Side-chain changes in a nanobody designed against ribosomal RNA large subunit methyltransferase E

The target was ribosomal RNA large subunit methyltransferase E from Syntrophobacter fumaroxidans: MSYTVRDHYFHKAKKEHYLARAVYKLQEIQDRYKILKPGNRVLDLGAAPGSWMQFAREIVGPSGLVVGVDLKGVEHRFPEGVVVLQGDVTDPELARSLSVEHGPFDVVLSDMAPSTSGIRVADSARSALLFESALEMARSALRPGGHFVAKLFQGAEFHVLLQAVKRDFEWVKVTKPDASRKQSKEIYVIGMRLRKS

The starting nanobody, numbered sequentially along its chain, was: QVQLQESGGGLVQAGGSLRLSCAASGTRVSIDPTGWYRQAPGKEREFVAAIYFFGDTDYADSVKGRFTISRDNAKNTVYLQMNSLKPEDTAVYYCAVLHYLPRTQEHEPYWGQGTQVTVSS

Folding the sequences together gives this model.
Amino acid sequence: MSYTVRDHYFHKAKKEHYLARAVYKLQEIQDRYKILKPGNRVLDLGAAPGSWMQFAREIVGPSGLVVGVDLKGVEHRFPEGVVVLQGDVTDPELARSLSVEHGPFDVVLSDMAPSTSGIRVADSARSALLFESALEMARSALRPGGHFVAKLFQGAEFHVLLQAVKRDFEWVKVTKPDASRKQSKEIYVIGMRLRKS
Amino acid sequence: QVQLQESGGGLVQAGGSLRLSCAASGTRVSIDPTGWYRQAPGKEREFVAAIYFFGDTDYADSVKGRFTISRDNAKNTVYLQMNSLKPEDTAVYYCAVLHYLPRTQEHEPYWGQGTQVTVSS
Repeated sequence: MSYTVRDHYFHKAKKEHYLARAVYKLQEIQDRYKILKPGNRVLDLGAAPGSWMQFAREIVGPSGLVVGVDLKGVEHRFPEGVVVLQGDVTDPELARSLSVEHGPFDVVLSDMAPSTSGIRVADSARSALLFESALEMARSALRPGGHFVAKLFQGAEFHVLLQAVKRDFEWVKVTKPDASRKQSKEIYVIGMRLRKS
Repeated sequence: QVQLQESGGGLVQAGGSLRLSCAASGTRVSIDPTGWYRQAPGKEREFVAAIYFFGDTDYADSVKGRFTISRDNAKNTVYLQMNSLKPEDTAVYYCAVLHYLPRTQEHEPYWGQGTQVTVSS
């Protein structure tokens, strides 16, 4: 019960695990909505440092595929069934090539956020642009019946973007994970079952 | 609730090997950092080895090259392979996890009951 050892393991483990803290947000979403399944093909947008890719790979298993894309490289080494690409998710050519080379996907994930400026209107607008890019990627890359999860900072754009997701997906949920900091404006929009066009 | 159950301890002659196991429930060893500590009679509990979320490992200097930490995520179990054992490795070995609590947004340590390892000369 009592923890009395104060050594670098506790200190280092807390610091390094903190860098992967985002994984607990996806774990909560997965536990509640079961969006990832064994054998799934998953596209992870804004993948660095790789915590969502690693979590997704554990769920989808060796018969699945996880493709991660980020402007930054991901230096962590992954088992087979993980593809790491460096690229700009706002580039329409990337969207097309991902669909051709690795699609169709069962799930599209996005934890993309702007570097915060501290100016709420600017940060919300930048988050909305990243969310729109993720949704456009999902329209292009998901199979019918596939799922979409993306971070969005609450702001003026929320209602319009939520309606866009509702037009594309049969079921839409909005959640703020317990692992999110309370002062954060982040929420996650979950689109389930992409409609047939 | 987190529960950790160690096994694999015992008596072994110097130069021998043992493999310790720590079966976990209420936590995922694939996500939460896990590790091993030990406590010799009359001494403070000391760090032995850890494995982190991305699979990186750390070892105390005294065990580097002789001990290997690993995990089996499907069995939710962490192992400590101990080779080239020395009398100074004699201790009670404890499994530990830093389990994340969403409500407090902090990691809290949880400990097993310990398993005795005795290395005779």

Nothing was measured experimentally, and all structures and effects on binding were computed.

The first step made D32Y/T34A in CDR1, where D32 hydrogen-bonded to target Y24 and T34 grazed target Y9. With these changes in place, the binder was predicted to fall far below the starting design, which remained the template. No reliable pose emerged. Tyrosine may have crowded Y24, but the two changes could not be separated.

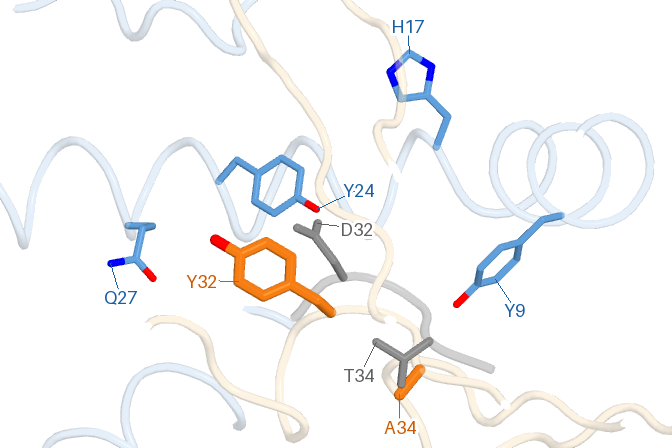
D32Y/T34A near target Y9, H17, Y24 and Q27, with old side chains in gray, new ones in orange and target residues in blue. Dashes in these pictures mark polar contacts in a single prediction; the text follows the consensus of the predictions, so the two can differ.

F53V altered a CDR2 residue that rested against target A20, V23, S51 and Q54. Predicted binding went down, and the template was kept. Valine preserved a backbone hydrogen bond to Q54 but lost all the packing, probably because it was too short to span this patch.

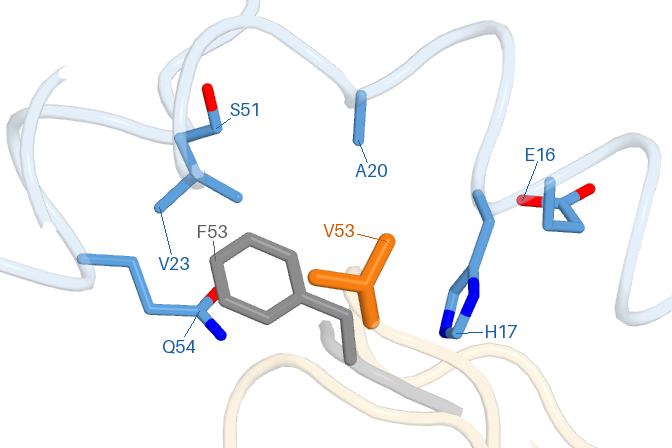
F53V with target A20, V23, S51 and Q54.

Y100N replaced a CDR3 ring that lay against target Y24. Modelled binding suffered severely, and the change was dropped. The variant could not be placed with confidence, which suggested that a small amide was a poor substitute for contact between aromatic rings.

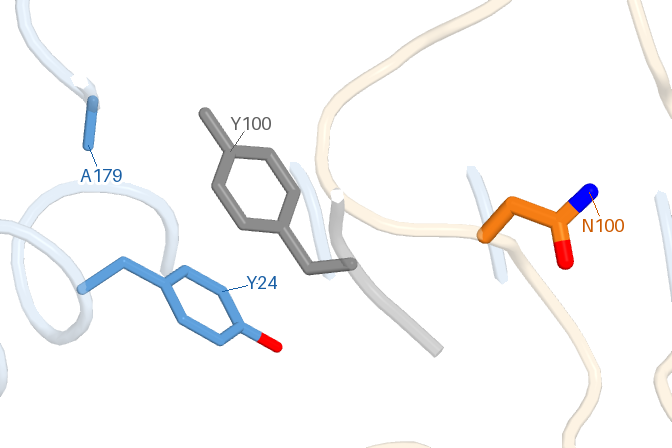
Y100N laid onto the template's pose, with target Y24 and A179.

H107S, also in CDR3, removed a histidine that packed against target H17 and hydrogen-bonded to it. With serine in place, the binder was predicted to outbind the template, and it became the new one. S107 hardly reached H17, but binder D32 now packed against target Y24, and binder R28 and P33 gained hydrogen bonds to target Q27 and Y9, respectively. The smaller residue may have let the nanobody settle more favorably.

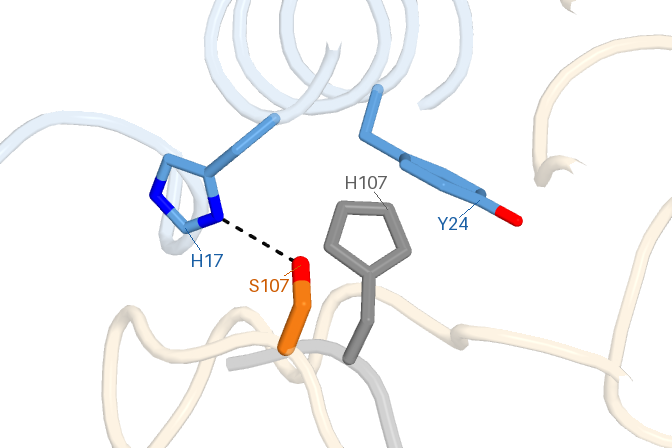
H107S with target H17 and Y24.

R28F exchanged the CDR1 arginine that hydrogen-bonded to target Q27. Computed binding fell sharply, so R28 stayed. No dependable pose was found. Phenylalanine cannot donate that bond, and probably suited this polar part of the helix poorly.

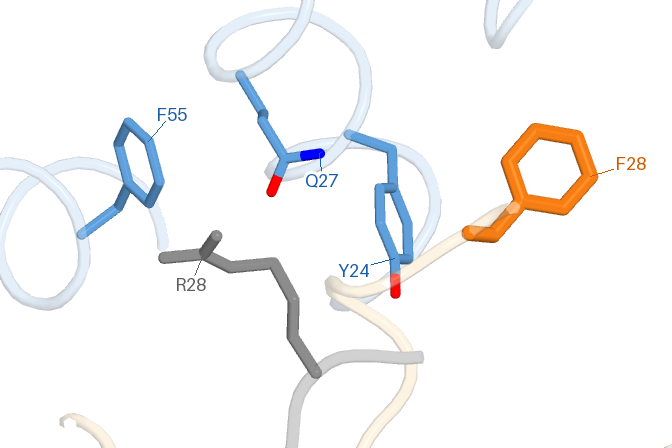
R28F laid onto the template's pose, with target Y24, Q27 and F55.

The next step made Y100F/R103K in CDR3. Y100 by now packed against target R21, Y24 and A179 and hydrogen-bonded to the A179 backbone, while R103 only brushed target K182. Predicted binding improved, and the variant became the template. F100 lost the hydrogen bond but extended its packing to A20, binder Q105 bonded to the A179 backbone, and K103 made no lasting contact. A fully nonpolar ring may have fitted better, although neither change was tested alone.

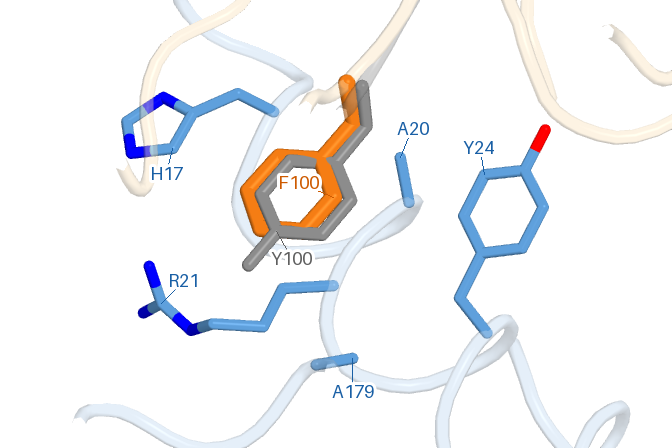
Y100F with target A20, R21, Y24 and A179.

F100Y/S107H restored two starting residues, replacing the ring that spanned target A20, R21, Y24 and A179 and the serine that skimmed target K14 and H17. So changed, the binder was expected to trail the template by a wide margin, and it was set aside. H107 regained its bond to H17, but Y100 packed only against Y24, and binder I31 lost target A20 and V23. As K103 was still present, the template's advantage appeared to rest on positions 100 and 107.

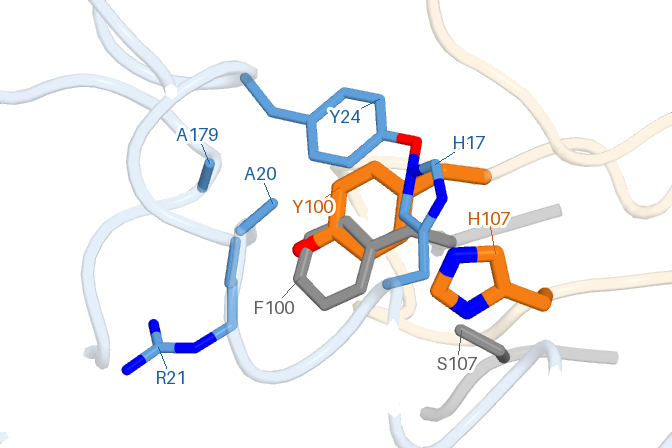
F100Y/S107H with target H17, A20, R21, Y24 and A179.

F54L/F100I changed that same CDR3 ring together with F54 in CDR2, which nestled among target L19, G50, S51, Q54, H76 and F78. Predicted binding dropped steeply, and the template stood. The model gave no trustworthy pose. Both replacements were hydrophobic, so the loss of a broad, flat ring at one or both sites was a plausible cause.

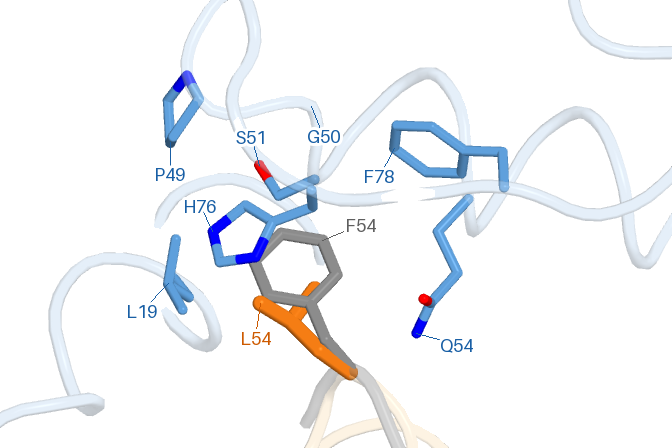
F54L laid onto the template's pose, with target L19, G50, S51, Q54, H76 and F78.

V97Y enlarged a residue at the base of CDR3 that had no stable contact with the target. Modelled binding was much poorer, and valine was retained. No convincing pose remained. The contacts did not explain this result, though a bulky ring might have disturbed the loop itself.

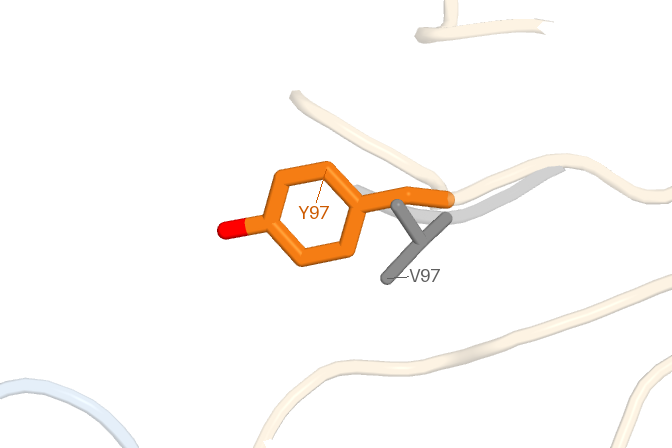
V97Y laid onto the template's pose, with no target residue near enough to be drawn.

Y59S/L98F combined a change in CDR2, where Y59 lightly touched target Y9, with one in CDR3, where L98 packed against target F10, A13 and K14. With this pair, the binder was predicted to fall well short of the template, which was kept. Its placement became uncertain. Phenylalanine may have been too large for the leucine's site, but Y59S could also have been responsible.

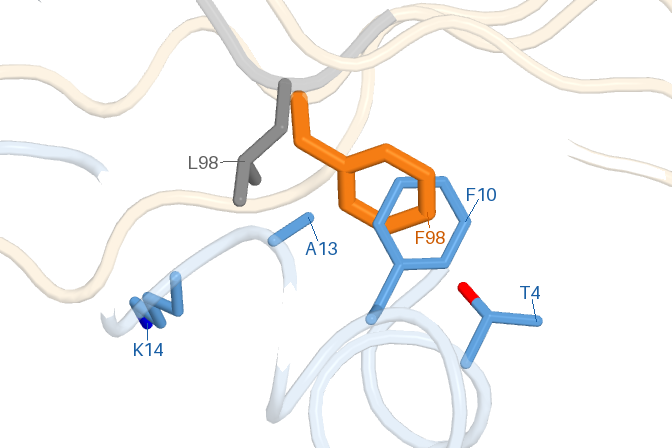
L98F laid onto the template's pose, with target F10, A13 and K14.

In I31Q/D56E, the CDR1 isoleucine had lain against target A20, V23 and Y24, and the CDR2 aspartate had formed a salt bridge with target K12 close to the like-charged E16. Computed binding declined greatly, and neither change was carried forward. No credible pose resulted. An amide on a nonpolar helix face, or a longer acid approaching E16, could each have been costly.

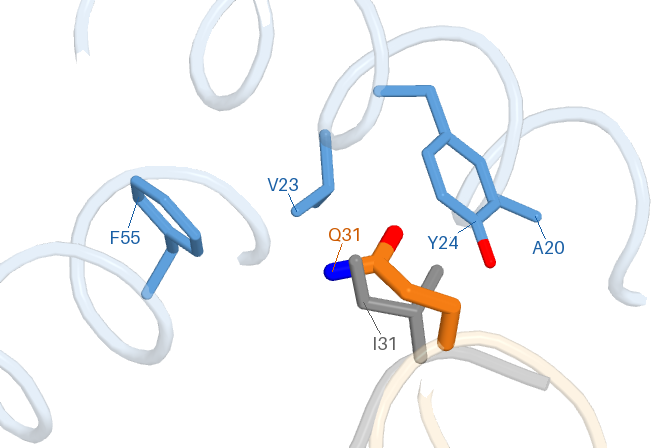
I31Q laid onto the template's pose, with target A20, V23, Y24 and F55.

F54K changed only the CDR2 ring held between target L19, G50, S51, Q54, H76 and F78. Predicted binding suffered heavily, leaving the template unchanged. Lysine kept just a glancing contact with H76, and a new salt bridge from binder R28 to target E58 did not compensate. A flexible, charged chain was presumably unable to fill the pocket as the ring had.

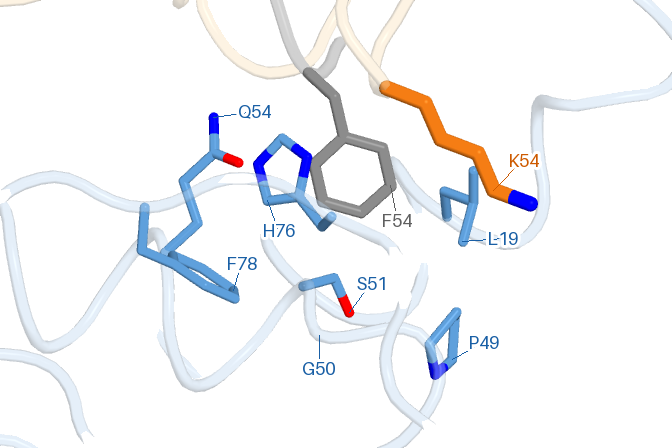
F54K with target L19, G50, S51, Q54, H76 and F78.

Y52K/F54I replaced that ring along with Y52, which covered target K12, A13 and E16 from CDR2. With both in place, the binder appeared far weaker than the template in the prediction and was not kept. It had no reliable pose. Lysine might have paired with E16, but it also brought positive charge near K12, and either lost ring could have mattered.

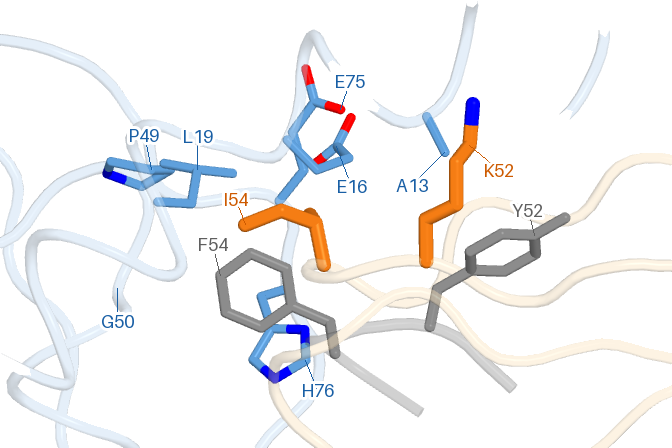
Y52K/F54I with target A13, E16, L19, G50 and H76.

D58W/V97W introduced tryptophan at D58 in CDR2, which packed against target Y9, and at V97, which lacked a persistent target contact. Expected binding went down markedly, and the template was retained. The complex could not be modelled confidently. The result agreed with V97Y in suggesting little room at position 97, and left the effect of D58W unresolved.

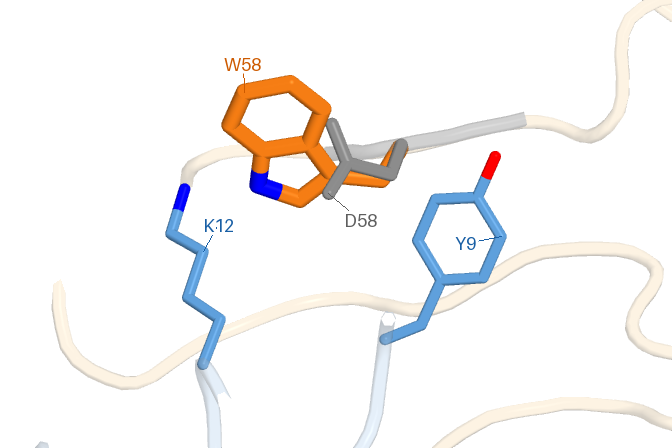
D58W laid onto the template's pose, with target Y9 and K12.

F54I/Y59F changed the pocket-filling F54 and the Y59 that grazed target Y9. Predicted binding worsened considerably, and the template again stood. F59 made a backbone hydrogen bond to Y9, but I54 packed only against target H76, and binder F53 lost its backbone bond to target Q54. The poorly filled pocket was the likelier cause, as with F54K, although Y59F was not isolated.

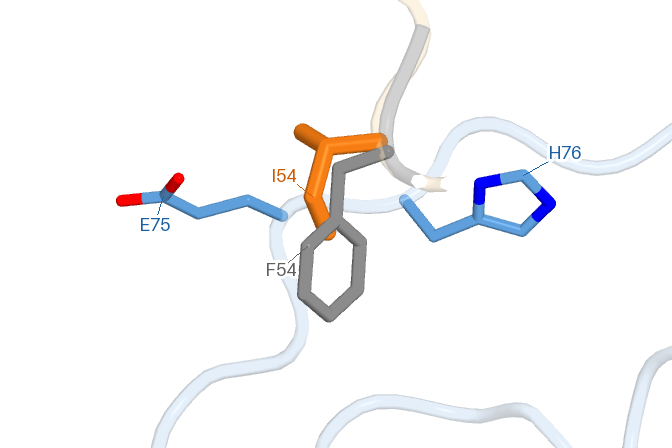
F54I with target E75 and H76, the old binder being laid onto the new pose.

The best design overall carried Y100F/R103K/H107S and was predicted to bind far better than the start, with moderate confidence in its interface. Its sequence was: QVQLQESGGGLVQAGGSLRLSCAASGTRVSIDPTGWYRQAPGKEREFVAAIYFFGDTDYADSVKGRFTISRDNAKNTVYLQMNSLKPEDTAVYYCAVLHFLPKTQESEPYWGQGTQVTVSS

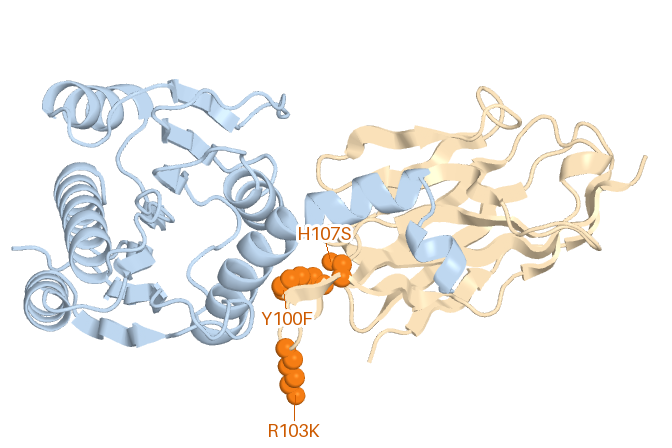
The whole final complex, with the target in pale blue, the binder in pale orange and the side chains that differ from the start as orange spheres.

For this target, the predictions favored aromatic rings at three binder positions: F53 against target V23, S51 and Q54, F54 in the pocket extending from target L19 to H76 and F78, and a ring at 100, apparently best as phenylalanine, against target A20, R21, Y24 and A179. They also favored a small residue at 107 beside target H17 and arginine at 28 near target Q27. Binder I31 and L98 supplied aliphatic packing, Y52 covered the target helix at A13, D32 bonded to target Y24 and D56 paired with target K12, although these were changed only in pairs and their importance was less certain. The changes to avoid were smaller or charged substitutes for the three rings, a nonpolar ring at 28, and added bulk at 97.